# Reshaping a minibinder against chorismate lyase

A lone histidine stands out on this patch of chorismate lyase from Neisseriaceae. It sits in a loop between helical stretches rich in alanine, on a surface with few polar side chains. The binder is a 76-residue miniprotein that meets the patch mainly through its second and third helices.

Target sequence: MENQYNWQAALPAQALAAIGAHAAPVLTAQSLTQTLRAADARFSVRLLYLGAAPFDALFAGGLPADAPGWFARDVLLCLNDVPVVWARSMCAAASQQWRLLLDCGTRPLGERLFDGSLPVQRSPFEFALLDKAVPGSGAAERLPARRSFFTMQGETLGLVECFLPALDQALAAR

Starting binder: NNKLKNMTKKERKKEIDAFIEQMLPVYFQENKGGGEVPEEFKKAFIKGLLKSGYSEKEAKERLEEFEKKVKERQKQ

A model of the two together, with the target as the first chain:
């Protein structure tokens, strides 16, 4: 199965409906970190994992599955300490530049990617409704998600962002 | 819901109107034939507004408004 999660270039109407009216503009925001920092709430990043990992099918079609090893960073983006986005970044273990950038602790990766200091190209967003359980999903089903791929000097980093059930209410607090 | 307590009726309507206007072009990209809005979409639409703190009555009224706009654009 080439696209296990049915990633689509076109934004699905059901993703807009599922994310909620307060959060709907976030699905296409260029920098989720900058958007969440601008909310009238305290933004923070909670590191869940950093290190070697098996290939994640969430990145299939955008990362070469035949690399000998993989490196991943998992975070929760939080507003007032409530998780609102689960994010996973993945690159080949041999991608030393990407690994150095991912080894940023709780600093938002987006601050480095979108400030113009790096020669990075970003793919268009692709969207899906995930029925996979992720940290912070609770009992929710079919969560809206997006992915994109960043290329720098021929090496690619994948980023998946899953929008958690608490996001809509957290953004309404402003 | 404390968040809706702080919004006027005009502000709530403005927010929902913006949501509907964002939804219409995406809906037509996915649903090119004539006919009624699918039941699965209606359920997702209502759940999204309930998630945002609108009452079931408000959500159903706004879904009817959305359906009316879909029909009007299908005639064009």
């Amino acid at each position: 199965m080439e696209n296990q999660y049915n990633w689509q270039a076109a934004l699905p109407a059901q993703a807009l409906a599922a994310i909620g009216a307060h959060a709907a503009p976030v699905l296409t925001a260029q920098s989720l970190t900058q958007t969440l920092r601008a909310a009238d709430a305290r933004f923070s990043v909670r590191l869940l994992y950093l290190g070697a990992a098996p290939f994640d099918a969430l990145f299939a079609g955008g990362l070469p599955a035949d690399a000998p090893g993989w490196f991943a960073r998992d975070v929760l983006l939080c507003l007032n300490d409530v998780p609102v986005v689960w994010a996973r970044s993945m690159c080949a273990a041999a991608s030393q530049q990407w690994r150095l950038l991912l080894d940023c602790g709780t600093r938002p990766l987006g601050e480095r990617l979108f400030d113009g200091s790096l020669p990075v190209q970003r793919s268009p967003f692709e969207f899906a409704l995930l029925d996979k359980a992720v940290p912070g999903s609770g009992a929710a089903e079919r969560l809206p998600a997006r992915r994109s791929f960043f290329t720098m000097q021929g090496e690619t980093l994948g980023l998946v962002e899953c929008f958690l059930p608490a996001l809509d209410q957290a953004l309404a607090a402003r | 819901n404390n968040k809706l307590k702080n919004m006027t009726k005009k502000e709530r309507k403005k927010e929902i109107d913006a949501f509907i206007e964002q939804m219409l072009p995406v809906y037509f990209q996915e649903n090119k034939g004539g006919g009624e809005v699918p039941e699965e979409f209606k359920k997702a639409f209502i759940k999204g507004l309930l998630k945002s703190g609108y009452s079931e009555k408000e959500a159903k009224e706004r879904l009817e408004e959305f359906e009316k706009k879909v029909k009007e654009r299908q005639k064009q």

Structures and outcomes alike come from a computer model's assessment of the interface, not from an assay. Each mutant is compared with the reference, meaning the best design so far, which is initially the starting binder.

## 1. Glutamine in place of Glu30

Per the model, glutamine in place of Glu30 probably lowers affinity for the target. In the reference, this helix 2 glutamate rests against target Pro12 and Ala13 and hydrogen bonds to the Ala13 backbone. The mutant cannot be placed reliably on the target. Since the two side chains are nearly the same size, a plausible reading is that the charged carboxylate is the better partner for a backbone NH. Glu30 stays.

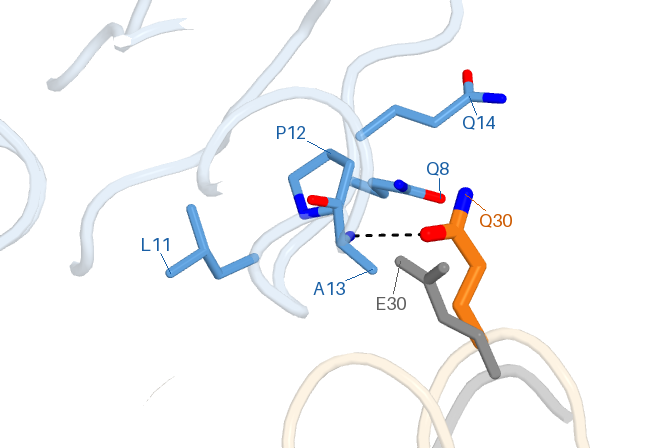
Glutamine (orange) in place of binder Glu30 (gray), with target residues including Pro12, Ala13 and Gln14 in blue. Dashes in these pictures mark polar contacts in a single prediction; the text follows the consensus of the predictions, so the two can differ.

## 2. Valine in place of Gly48

With valine in place of Gly48, the interaction is predicted to be strongly disfavoured. The glycine, in helix 3, just brushes target Ala17, Gly20 and Ala21, while the mutant has no convincing bound arrangement. Glycine probably lets the helix approach the target closely, leaving no room for a branched side chain. The change is dropped.

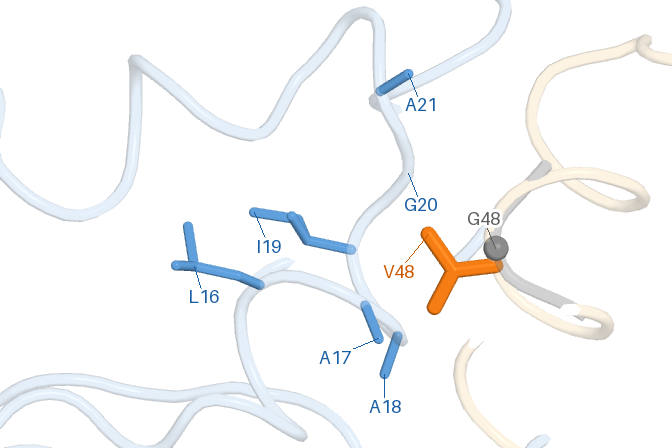
Valine in place of binder Gly48, laid onto the reference pose near target Ala17, Gly20 and Ala21.

## 3. Alanine in place of Ser52

Carrying alanine in place of Ser52, the binder is expected to bind far worse than the reference. This helix 3 serine lies against the target's histidine, His22, and bonds to it through its own backbone. It also hydrogen bonds to target Asp168 and the backbone of Ala21. Alanine lacks only the hydroxyl, yet the model no longer settles on a complex, which suggests that this group anchors the polar network. The serine is kept.

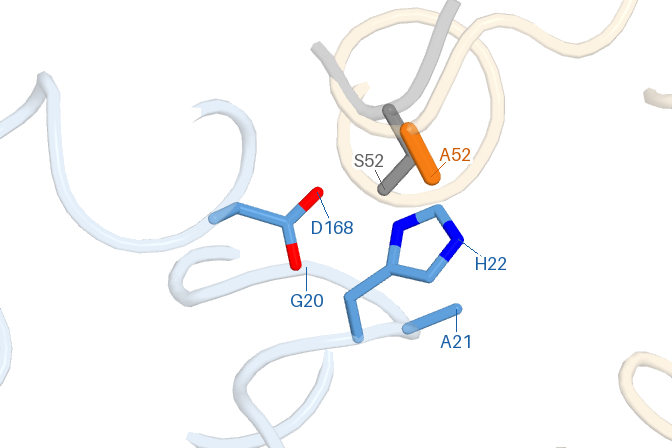
Alanine in place of binder Ser52, beside target Ala21, His22 and Asp168.

## 4. Valine in place of Lys51

With valine in place of Lys51, the modelled interaction is greatly weakened. The lysine extends from helix 3, touching target Ile19 and hydrogen bonding to the backbone of Pro165. The mutant gives no trustworthy geometry to inspect, but valine is short and has no amine, so lost reach and hydrogen bonding are likely causes. The reference stands.

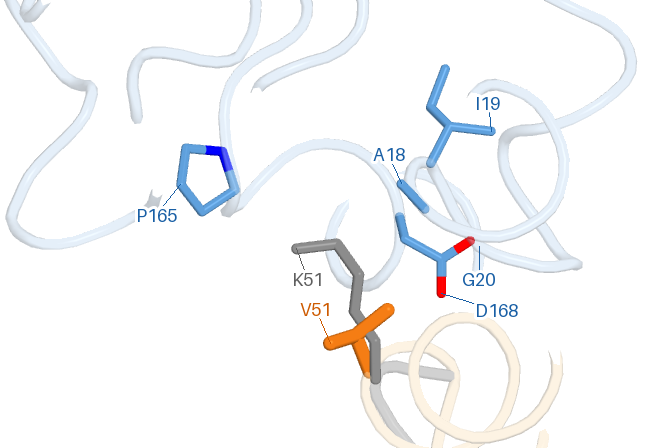
Valine in place of binder Lys51, superimposed on the reference pose near target Ile19, Pro165 and Asp168.

## 5. Phenylalanine in place of Met23

For phenylalanine in place of Met23, the predicted verdict is a much improved binder. From helix 2, the methionine contacts target Leu16. The phenylalanine keeps that contact and adds target Ala13. A broad, rigid ring probably covers this nonpolar surface better than a flexible chain, and gives up less freedom of movement in doing so. This mutant becomes the reference.

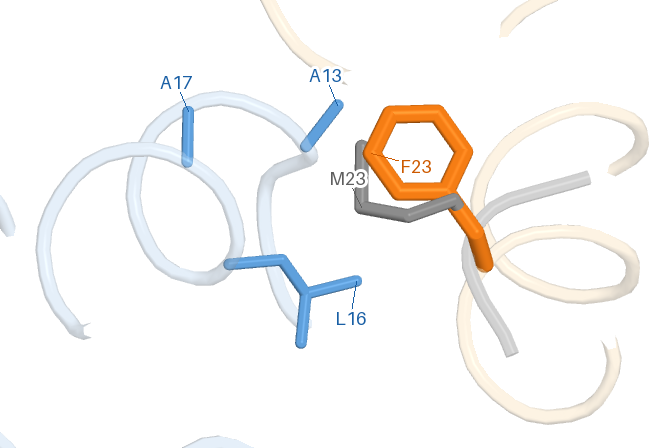
Phenylalanine in place of binder Met23, with target Ala13, Leu16 and Ala17.

## 6. Asparagine in place of Glu40

According to the model, asparagine in place of Glu40 probably leaves affinity about the same. Either residue at this helix 3 position only grazes target Gln14, so the charge seems to matter little. Elsewhere, binder Lys51 trades its packing against target Asp168 for Ala18, and binder Lys3 loses target Ala173, with no evident net effect. The change is not carried forward.

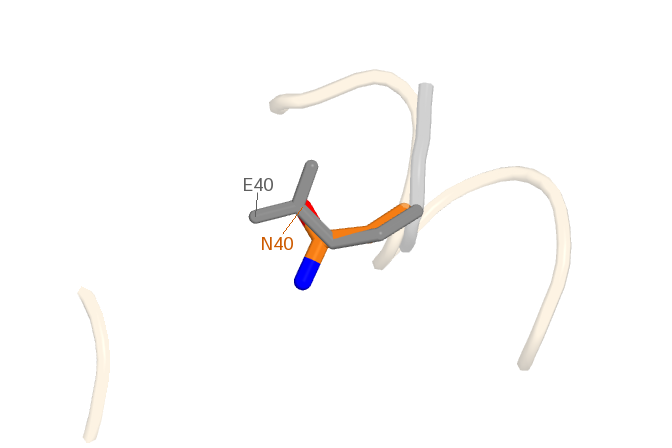
Asparagine in place of binder Glu40, with no target residue near enough to be drawn.

## 7. Isoleucine in place of Phe19

With isoleucine in place of Phe19, binding is predicted to be heavily disfavoured. The helix 2 ring lies over target Ala21 and Ala24, and without it the binder's placement becomes uncertain. Isoleucine is hydrophobic too, but its compact shape probably cannot span the two small alanines as a flat ring does. Phe19 remains.

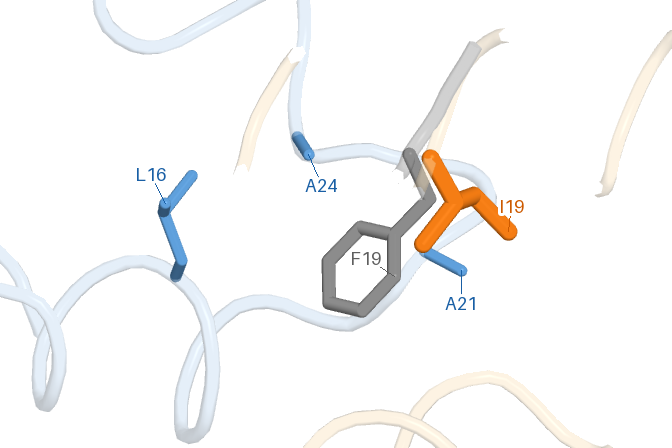
Isoleucine in place of binder Phe19, laid onto the reference pose beside target Leu16, Ala21 and Ala24.

## 8. Arginine in place of Phe19

Carrying arginine in place of Phe19, the binder is computed to bind far worse than the reference. Again no dependable complex emerges. Arginine has length and a flat end group, but it would bring a charge to the methyl groups of target Ala21 and Ala24. Size alone apparently cannot replace the nonpolar ring, and the mutant is set aside.

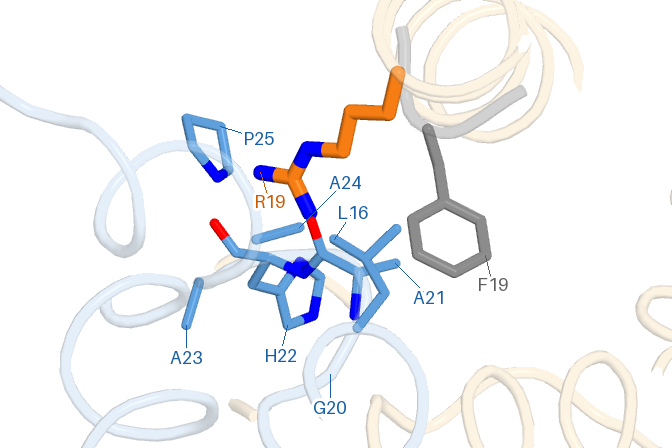
Arginine in place of binder Phe19, overlaid on the reference pose near target Leu16, Ala21, His22 and Ala24.

## 9. Glutamate in place of Gln29

With glutamate in place of Gln29, the modelled interaction is essentially preserved. The helix 2 glutamine leans on target Ala10, which the glutamate only skims. Binder Glu15 gains contact with target Ala21, binder Lys51 shifts its packing from target Asp168 to Ala18, and binder Lys3 lets go of target Ala173. These shifts seem either minor or offsetting, and the reference keeps Gln29.

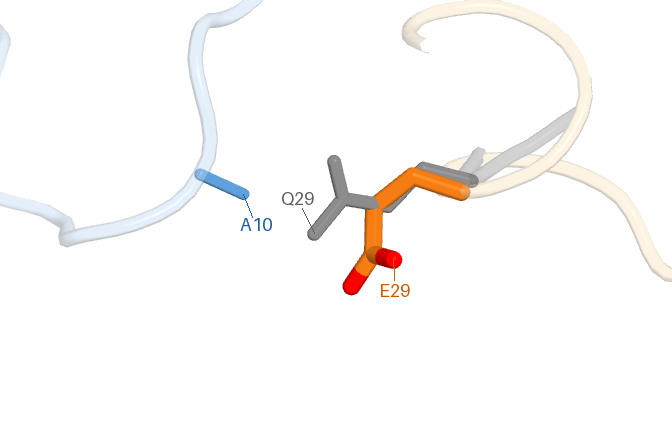
Glutamate in place of binder Gln29, next to target Ala10.

## 10. Leucine in place of Phe19

For leucine in place of Phe19, the computed verdict is a severely impaired binder. The ring over target Ala21 and Ala24 is gone, and the model cannot dock the mutant with confidence. Leucine is nonpolar and well suited to helices, so neither charge nor poor helix formation explains all three replacements. The common factor appears to be loss of the aromatic face. Phe19 is retained.

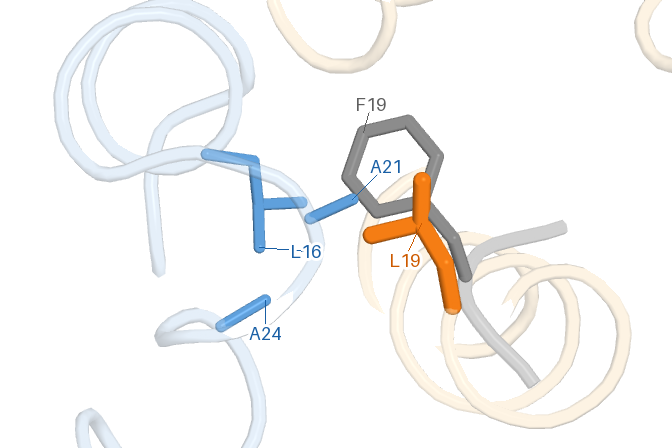
Leucine in place of binder Phe19, with target Leu16, Ala21 and Ala24.

## 11. Glycine in place of Ser52

Per the model, glycine in place of Ser52 probably reduces affinity. Glycine keeps the bond from its own backbone to target His22 but loses the hydroxyl's bonds to target Asp168 and the backbones of Ala21 and His22. Neither this position nor binder Glu15 still packs against the histidine, although binder Tyr54 now does.

The missing hydroxyl probably accounts for the drop, and Ser52 stays. The contacts do not explain why glycine costs less than alanine, which is judged against an earlier reference.

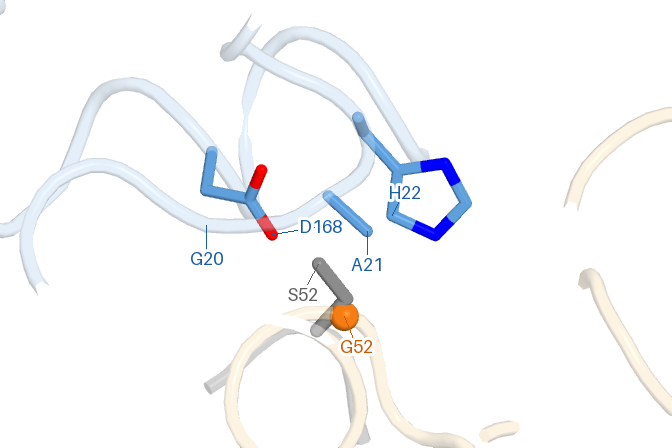
Glycine in place of binder Ser52, beside target Ala21, His22 and Asp168.

## 12. Isoleucine in place of Lys51

With isoleucine in place of Lys51, the interaction is expected to be sharply disfavoured. In the current reference, the lysine lies along target Gly20 and Asp168 and still bonds to the Pro165 backbone. The mutant has no well-defined position on the target. As with valine, a branched hydrocarbon seems a poor substitute for a long chain ending in a hydrogen bond donor. Lys51 is kept.

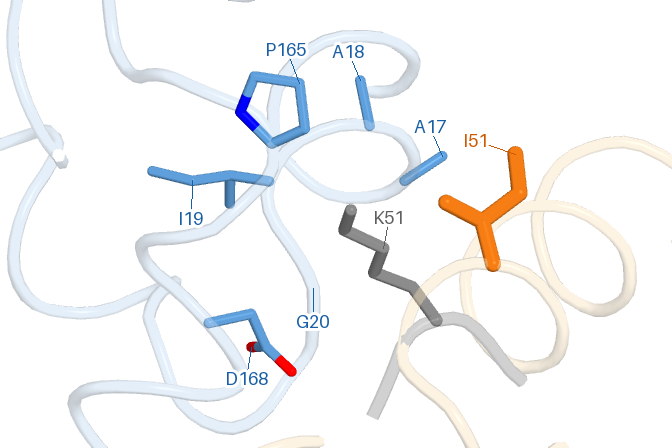
Isoleucine in place of binder Lys51, laid onto the reference pose near target Gly20, Pro165 and Asp168.

## 13. Glutamine in place of Ser52

Carrying glutamine in place of Ser52, the binder is predicted to bind much worse than the reference. The model is unsure where this mutant sits. Glutamine can form hydrogen bonds, but it is probably too long for the space serine occupies among target Ala21, His22 and Asp168. Together with alanine and glycine, it suggests that the side chain must be both small and polar. The reference is unchanged.

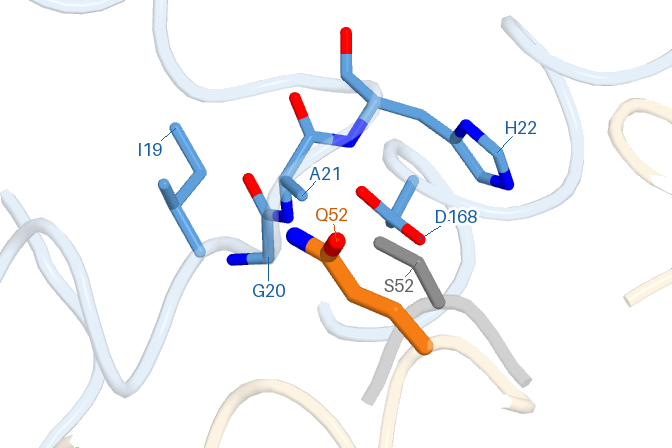
Glutamine in place of binder Ser52, superimposed on the reference pose beside target Ala21, His22 and Asp168.

## 14. Leucine in place of Gln22

With leucine in place of Gln22, the modelled interaction is strengthened. The helix 2 glutamine touches target Leu16 and Ala24 and hydrogen bonds to the Ala24 backbone. Leucine gives up that bond and the Leu16 contact, settling against target Ala24 and Pro25. A salt bridge also appears between binder Glu11 and target Arg174.

Covering alanine and proline with a nonpolar side chain may be worth more than a hydrogen bond that competes with water, though the salt bridge could contribute too. This mutant, which also carries Phe23, is the new reference.

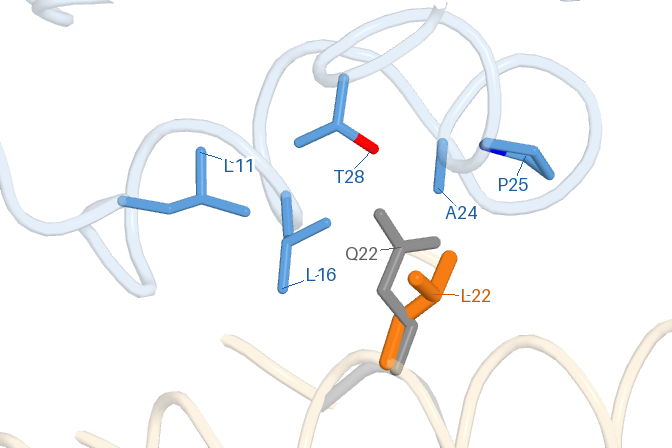
Leucine in place of binder Gln22, with target Leu16, Ala24 and Pro25.

## 15. Glutamate in place of Lys14

For glutamate in place of Lys14, the predicted verdict is a roughly equivalent binder. Neither residue makes a lasting contact with the target from this helix 2 position, which is probably why even a charge reversal is tolerated. The reference keeps its lysine.

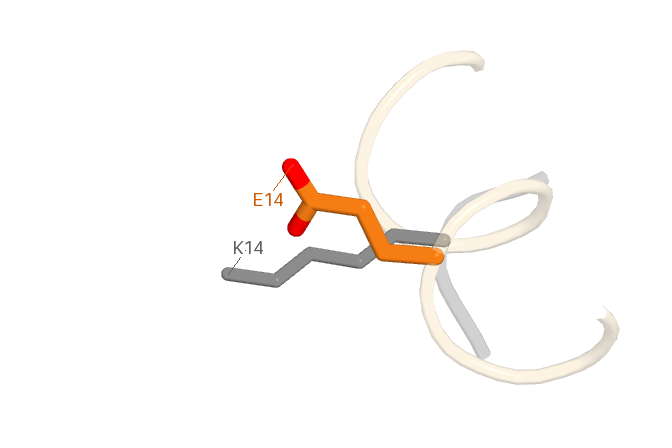
Glutamate in place of binder Lys14, with no target residue close enough to show.

## 16. Leucine in place of Ala44

With leucine in place of Ala44, the interaction is predicted to be favoured. The alanine, in helix 3, hardly reaches target Ala13 and Ala17, whereas leucine presses against both and against target Gln14. Binder Phe19 also picks up target Leu16, and binder Glu30 recovers the packing on target Pro12 and Ala13 seen in the starting design.

Leucine seems to fill a gap. Binder Gly48, one turn away, also starts with only light contacts yet does not tolerate valine, so sparse contact need not mean spare room. Leu44 joins the reference.

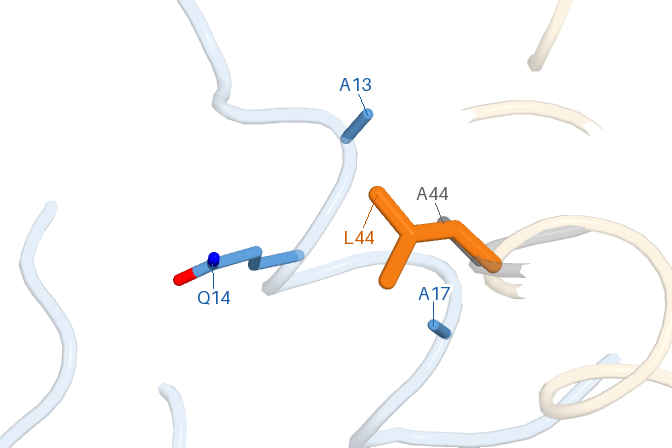
Leucine in place of binder Ala44, with target Ala13, Gln14 and Ala17.

## 17. Glutamine in place of Lys42

Carrying glutamine in place of Lys42, the binder is expected to bind much like the reference. This helix 3 position has no consistent contact with the target before or after, so removing its charge presumably does little to the interface. The change is not adopted.

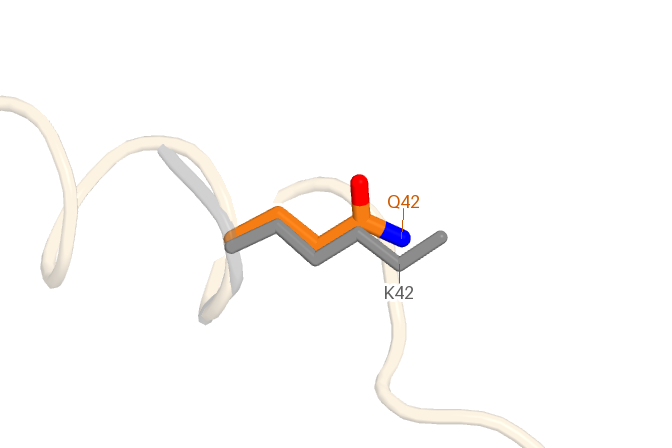
Glutamine in place of binder Lys42, with no target residue within drawing range.

## What this target wants from a binder

The best design carries leucine in place of Gln22, phenylalanine in place of Met23 and leucine in place of Ala44. It is predicted to bind far better than the starting binder, and its interface is modelled with confidence.

Final binder: NNKLKNMTKKERKKEIDAFIELFLPVYFQENKGGGEVPEEFKKLFIKGLLKSGYSEKEAKERLEEFEKKVKERQKQ

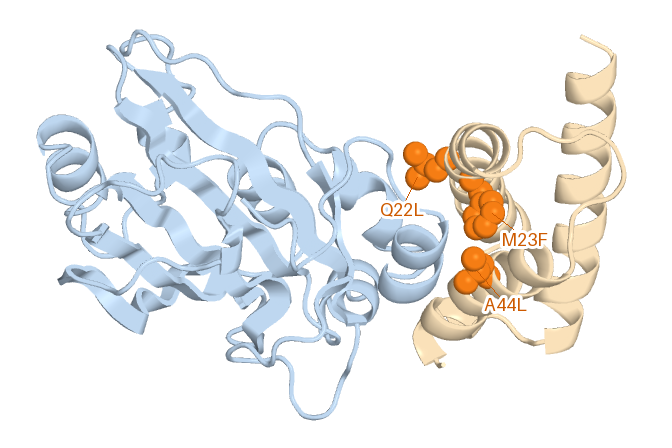
The whole final complex, with the target in pale blue, the binder in pale orange and the changed side chains Leu22, Phe23 and Leu44 as orange spheres.

The predictions favour large nonpolar side chains over the target's alanine-rich surface. On the binder, that means phenylalanine at 19 over target Leu16, Ala21 and Ala24, and phenylalanine at 23 over target Ala13 and Leu16. Leucine suits binder position 22, against target Ala24 and Pro25, and position 44, against target Ala13, Gln14 and Ala17.

Around that core, they favour closely fitted polar groups. Binder Ser52 links the target's His22 loop to Asp168, binder Lys51 reaches the backbone of target Pro165, and binder Glu30 bonds to the backbone of target Ala13. Glycine suits binder position 48, which in the final design is close enough for a backbone-to-backbone hydrogen bond with target Ala21.

The binder changes to avoid, on these predictions, are removing the ring at 19, swapping the carboxylate at 30 for an amide, putting branched hydrocarbons at 48 or 51, and trimming or lengthening the serine at 52. The charge changes tried at 14, 29, 40 and 42, at the rim or away from the interface, make little computed difference.